The starting design is a helical minibinder of 81 residues, set against a metal-dependent phosphohydrolase from Thermoanaerobacteraceae.

Target sequence: MEVYNYSEYYLIKHLMTSLKHYHYITYLHSIRVAKLTYLVSKKLGLPKEEQIYNCKGGLLHDIGKVLVPVAILDKPGSLTELEYEFVKIHPSYGAEMLKIFPSLKDLIPGVLYHHERLDGSGYPFGVSIIPLNAQIIGICDSFDAMTTKRPYNEKRLKSIHEAIFELKTQPQKYNYKIVEALEEVLWDKKGDQQHFISIRDVQN

Starting design: MRRRRFLKRMFAGFVDFLIRSQRKIFRSLNPSERVFLLSLYIGLAQLALRRGEMSRRTRRKARRFLRRLRRERRYYRRLVR

Folding the sequences together gives this model.
Amino acid sequence: MEVYNYSEYYLIKHLMTSLKHYHYITYLHSIRVAKLTYLVSKKLGLPKEEQIYNCKGGLLHDIGKVLVPVAILDKPGSLTELEYEFVKIHPSYGAEMLKIFPSLKDLIPGVLYHHERLDGSGYPFGVSIIPLNAQIIGICDSFDAMTTKRPYNEKRLKSIHEAIFELKTQPQKYNYKIVEALEEVLWDKKGDQQHFISIRDVQN
Amino acid sequence: MRRRRFLKRMFAGFVDFLIRSQRKIFRSLNPSERVFLLSLYIGLAQLALRRGEMSRRTRRKARRFLRRLRRERRYYRRLVR
Repeated sequence: MEVYNYSEYYLIKHLMTSLKHYHYITYLHSIRVAKLTYLVSKKLGLPKEEQIYNCKGGLLHDIGKVLVPVAILDKPGSLTELEYEFVKIHPSYGAEMLKIFPSLKDLIPGVLYHHERLDGSGYPFGVSIIPLNAQIIGICDSFDAMTTKRPYNEKRLKSIHEAIFELKTQPQKYNYKIVEALEEVLWDKKGDQQHFISIRDVQN
Repeated sequence: MRRRRFLKRMFAGFVDFLIRSQRKIFRSLNPSERVFLLSLYIGLAQLALRRGEMSRRTRRKARRFLRRLRRERRYYRRLVR
């Protein structure tokens, strides 16, 4: 019989290490989203503990992709409709993974709802009432997906201006105050090029 | 039918991943940390067995893995007492 104290820190650390070993590109994406989510939360004036809470949600938002075969995650070109349906399981499976551990339970909303959109066009449930942390994570996730090279995305990467413009012109999907905060984060940090350089760009 | 085959493939890969990643991370841990990691992977293996669509072969592999994890956790629990 063992008595041990599961800490949130060790669970997040080991889950992120597992994701890193499974799919390094998704791990790096999760790190970037966590950083953006933290900075956006700060720009919105949220309390420090909520900034950290949102950062943790960003770290874990894609943890359910450990169920998705690497061959699909790395597939060149477009996913088939069936493949895409299976990728779309990751928010639900990630939530189930966190549900195992009482200390991670509060992080579930950001993981489960980060693909929901305000007009109900998202997944997995198609709800329009979305927790604030999931709204922030979802916007930062969408921005990173538009501006960072991925194996299966043959479309031209969007510039920061193009990505922000696309988000701003869809207020029915994306909370405009969060998009404005993201824009301010990115422009306040223009002198610091780390926010604009993807890991793929540095390695090439 | 294609969905069912995809699900079986996904969960077969997930079980293989759990086995590989547990082993890789485990090597660098002290006995106390090992108990913690083993408890994490027991939970993940149980989740896969509850929720997963698996072939008979994959389910057997996952059950063997779960038995090994429980046996190892008992061993390391004694070491840390």

The binder's first helix lays Met10, Phe11, Phe14 and Phe17 along a largely nonpolar surface that includes target Tyr22, Val66, Leu67, Phe86 and Tyr93. Its second helix runs from target Tyr6 past His14 to Glu96, while the third makes no steady contact. None of these binders has been made or assayed, so every structure and outcome is a computed prediction.

Taken on its own, Ala48Phe is predicted to disfavor binding strongly. The binder's alanine only grazes target Tyr93, and with phenylalanine the complex cannot be modelled reliably. There may be too little room here for a ring.

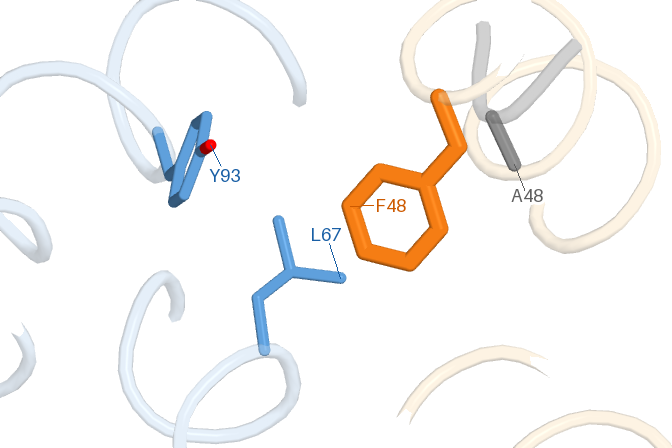
Ala48Phe beside target Leu67 and Tyr93, with the old side chain in gray, the new in orange and target residues in blue. Throughout, dashed lines are the polar contacts of just the one model drawn; some don't hold up in repeat predictions, and the text doesn't count them.

Carrying Phe14Met, the binder forms a predicted interaction far weaker than that of the running best, still the starting design. Its phenylalanine rests against target Val66, Leu67 and Tyr93, whereas methionine yields no dependable placement. A flexible chain probably fills this patch less well than a broad, rigid ring.

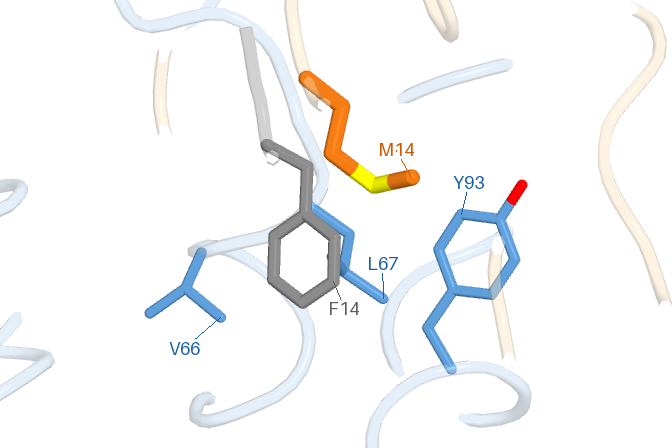
Phe14Met with target Val66, Leu67 and Tyr93.

Introducing Arg77Glu brings a steep decline in predicted binding. This third-helix arginine has no lasting contact with the target, yet its replacement leaves the binder's placement uncertain. The contacts do not explain the loss.

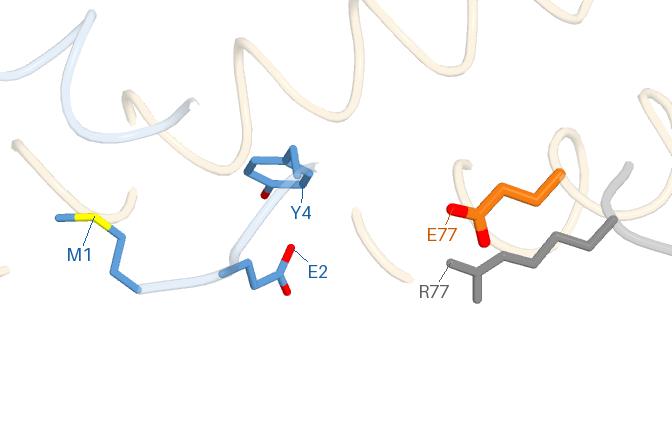
Arg77Glu with target Met1, Glu2 and Tyr4.

The modelled effect of Leu47Tyr is to lower affinity sharply. The binder's leucine nestles among target Tyr93, Glu96, Met97 and Ile100, and no convincing complex emerges with tyrosine. Its longer, hydroxyl-tipped ring may not fit a site that accommodates leucine.

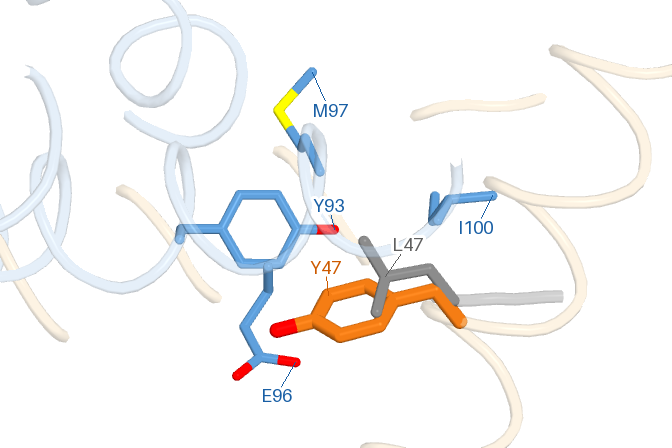
Leu47Tyr, laid onto the earlier design's pose, with target Tyr93, Glu96, Met97 and Ile100.

After Met10Glu + Ile25Phe, predicted affinity is much lower. Binder Met10 lies against target Leu67, Pro69 and Phe86, and binder Ile25 against target Thr17; the new design has no reliable binding geometry. Burying a carboxylate among nonpolar groups could be costly, but the two replacements cannot be judged separately.

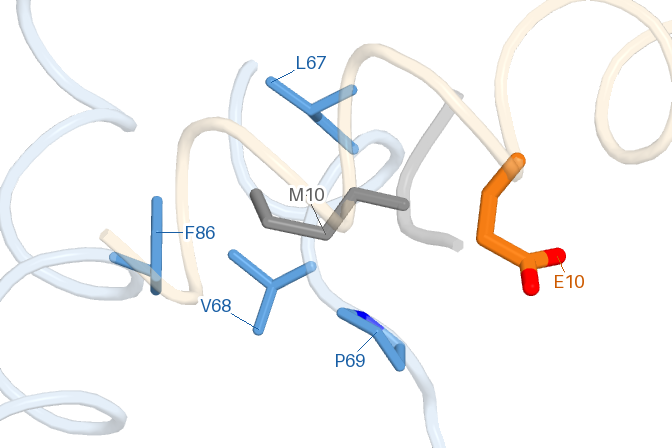
Met10Glu, laid onto the earlier design's pose, with target Leu67, Val68, Pro69 and Phe86.

With Phe36His present, the binder's hold is expected to tighten greatly. The phenylalanine leans on target Tyr6, while the histidine sits against target Tyr10. A smaller, more polar ring may suit this region of tyrosines, whose side chains are themselves both aromatic and polar. This design becomes the running best.

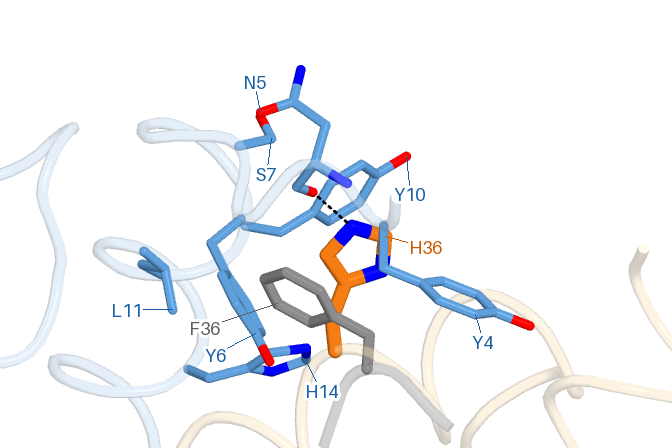
Phe36His with target Tyr6, Ser7, Tyr10, Leu11 and His14.

By itself, Phe11Trp appears binding-neutral in the prediction. Both rings contact target Leu67 and Tyr93, so the larger one seems to fit without finding a new partner. The binder keeps Phe11.

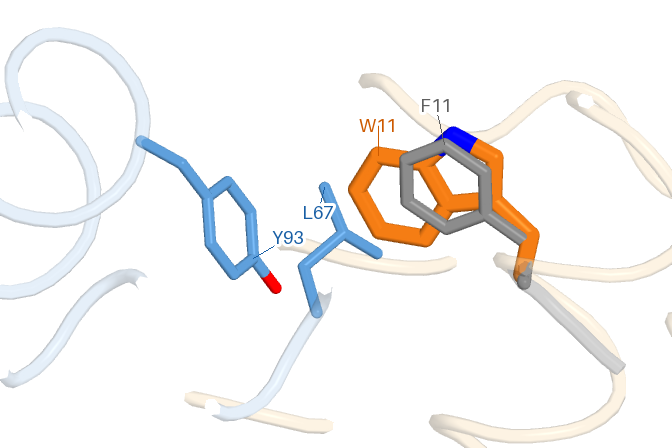
Phe11Trp with target Leu67 and Tyr93.

Carrying Met10Phe, the binder is predicted to interact far more weakly than the running best. Methionine fits against target Leu67, Pro69 and Phe86, but phenylalanine gives no trustworthy arrangement. Being nonpolar is apparently not enough here, and methionine's slender, adaptable shape may matter too.

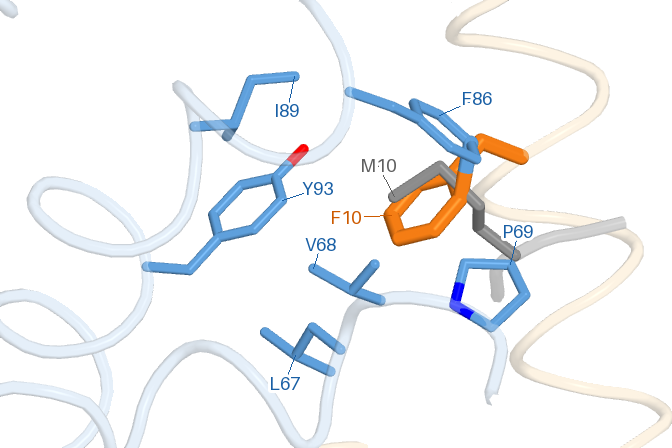
Met10Phe with target Leu67, Pro69, Phe86, Ile89 and Tyr93.

Introducing Ser32Val + Ala45Thr gives an improvement in predicted binding. Neither original residue touches the target consistently, and neither does the new threonine. Val32, however, meets target Tyr10, as now does binder Glu33. Covering more of that ring is a plausible source of the gain, although neither replacement is tried alone. Both join His36 in the running best.

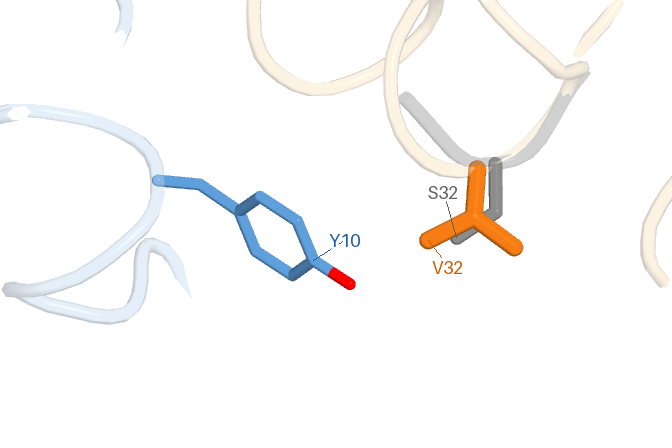
Ser32Val with target Tyr10.

Arg51Glu keeps computed affinity essentially unchanged. A salt bridge to target Glu96 gives way to neighboring negative charges, which would ordinarily be unfavorable. Solvent may screen the pair, and the bridge seems to contribute little. The binder retains Arg51.

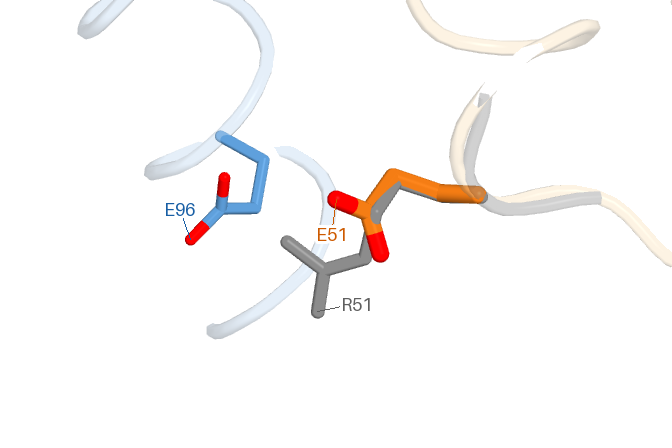
Arg51Glu with target Glu96.

After Arg77Ile, predicted affinity is about the same. In the running best this arginine now hydrogen-bonds to target Tyr6. Isoleucine gives up that bond, and binder Leu40 loses contact with target Leu11. Arginine stays but appears dispensable, so the earlier loss with glutamate may reflect the added negative charge.

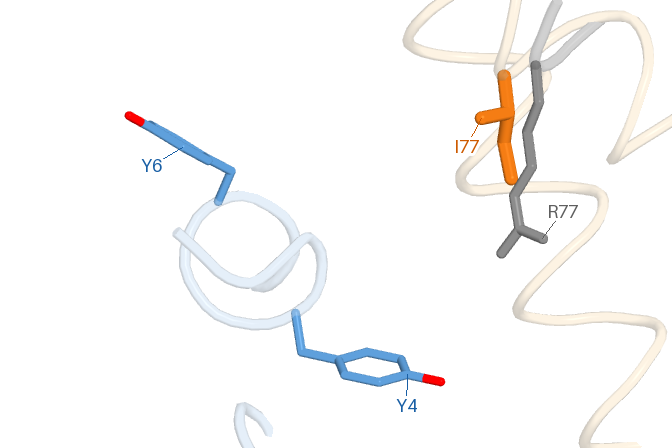
Arg77Ile with target Tyr4 and Tyr6.

With Ile25Tyr present, the binder's hold is expected to loosen. Isoleucine touches target Thr17 and His21. Tyrosine keeps both, reaches target His14, and hydrogen-bonds to His14 and Thr17. These richer contacts do not account for the decline, and Ile25 remains.

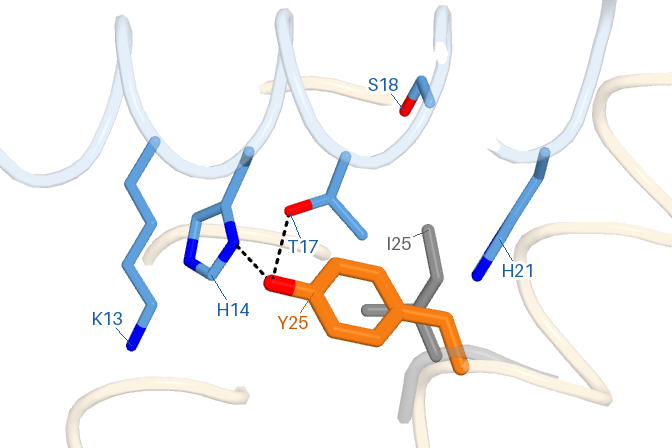
Ile25Tyr with target Lys13, His14, Thr17, Ser18 and His21.

Taken together, Leu7Gln + Phe11Trp appear neutral for predicted binding. Glutamine lies against target Phe86 as leucine does, and tryptophan again meets target Leu67 and Tyr93. That tyrosine gains contact with binder Met10 while losing binder Phe14 and Leu47. Since Phe11Trp is also neutral alone, position 7 probably tolerates a polar side chain. Neither replacement is kept.

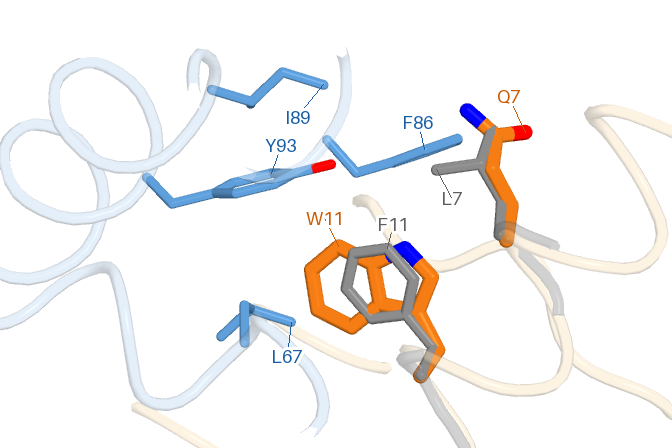
Leu7Gln + Phe11Trp with target Leu67, Phe86, Ile89 and Tyr93.

Carrying Phe14Leu + Phe17Arg, the binder forms a far weaker predicted interaction than the running best. Its Phe14 covers target Val66, Leu67 and Tyr93, and its Phe17 covers target Ser18, Tyr22 and Val66. Without these rings, no credible complex is found. The result agrees with Phe14Met, though either replacement could be responsible.

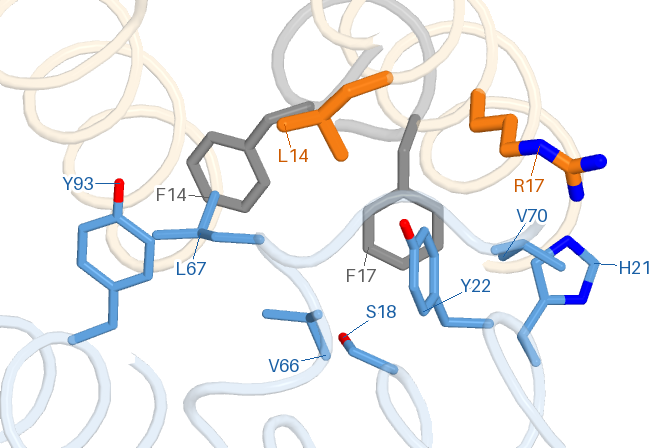
Phe14Leu + Phe17Arg with target Ser18, Tyr22, Val66, Leu67 and Tyr93.

Introducing Val32His + Ser39Asp produces no real shift in predicted binding. Histidine takes over valine's contact with target Tyr10, while aspartate leaves serine's partner, target Tyr6, and merely brushes target Phe101. Preserving the Tyr10 contact may be enough, although opposing effects could cancel. The running best is unchanged.

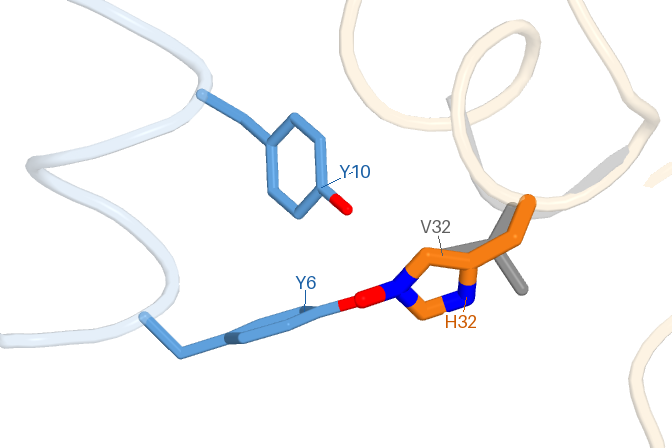
Val32His with target Tyr6 and Tyr10.

The modelled effect of Lys24Asn is to leave affinity much as it is. Lysine lies along target His21, which the shorter asparagine scarcely reaches. That contact seems to be worth little, and the binder keeps Lys24.

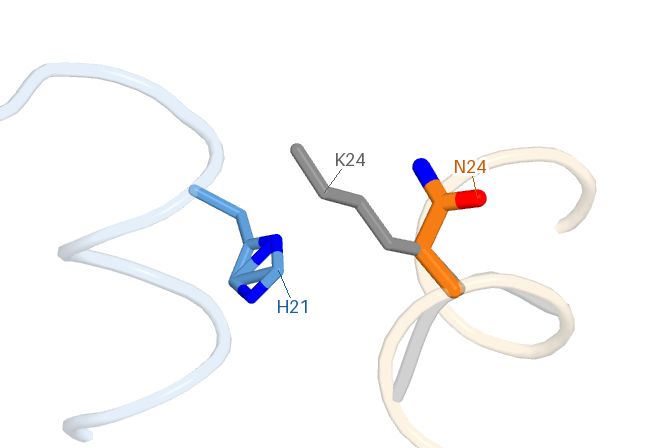
Lys24Asn with target His21.

After Leu40Ile, predicted affinity is lower. Leucine contacts target Leu11, His14, Leu15 and Phe101, but isoleucine misses Leu15. Binder Val32 and Glu33 also leave target Tyr10, and Glu33 loses a backbone hydrogen bond with target His14. Branching closer to the backbone may limit the side chain's reach and shift the neighboring helix turns. Leu40 is retained.

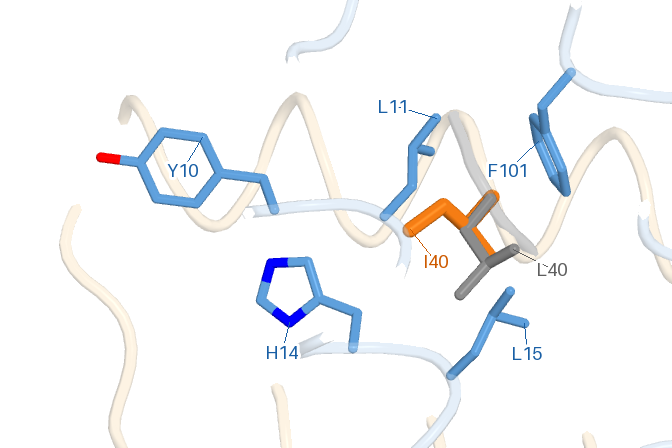
Leu40Ile with target Tyr10, Leu11, His14, Leu15 and Phe101.

The best design overall carries Ser32Val + Phe36His + Ala45Thr. It is predicted to bind far better than the starting design, and its interface is modelled with confidence.

Final design: MRRRRFLKRMFAGFVDFLIRSQRKIFRSLNPVERVHLLSLYIGLTQLALRRGEMSRRTRRKARRFLRRLRRERRYYRRLVR

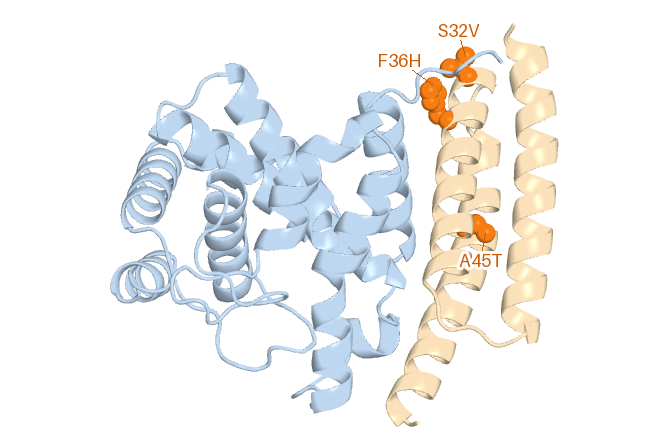
The final complex, with the target in pale blue, the binder in pale orange and side chains that differ from the start as orange spheres.

For this target, the predictions favor a closely fitted nonpolar core. On the binder's first helix, that means flexible methionine at position 10 against target Leu67, Pro69 and Phe86, and phenylalanine at 14 over target Val66, Leu67 and Tyr93. Phenylalanine at 17 is prudent to keep, though it is never replaced alone. On the second helix, they favor leucine at 40, reaching target Leu15, leucine at 47 beside target Met97 and Ile100, and a small residue at 48. The gains accompany new contacts with target Tyr10, most clearly from histidine at 36, with valine or histidine at 32 as a likely complement.

Binder positions 7, 11, 24 and 51 appear tolerant of the replacements tried. The predictions argue against large rings at 10, 25, 47 and 48, loss of the ring at 14, isoleucine at 40 and glutamate at 77. They favor a side chain whose shape suits its site over one that simply adds bulk or hydrogen bonds.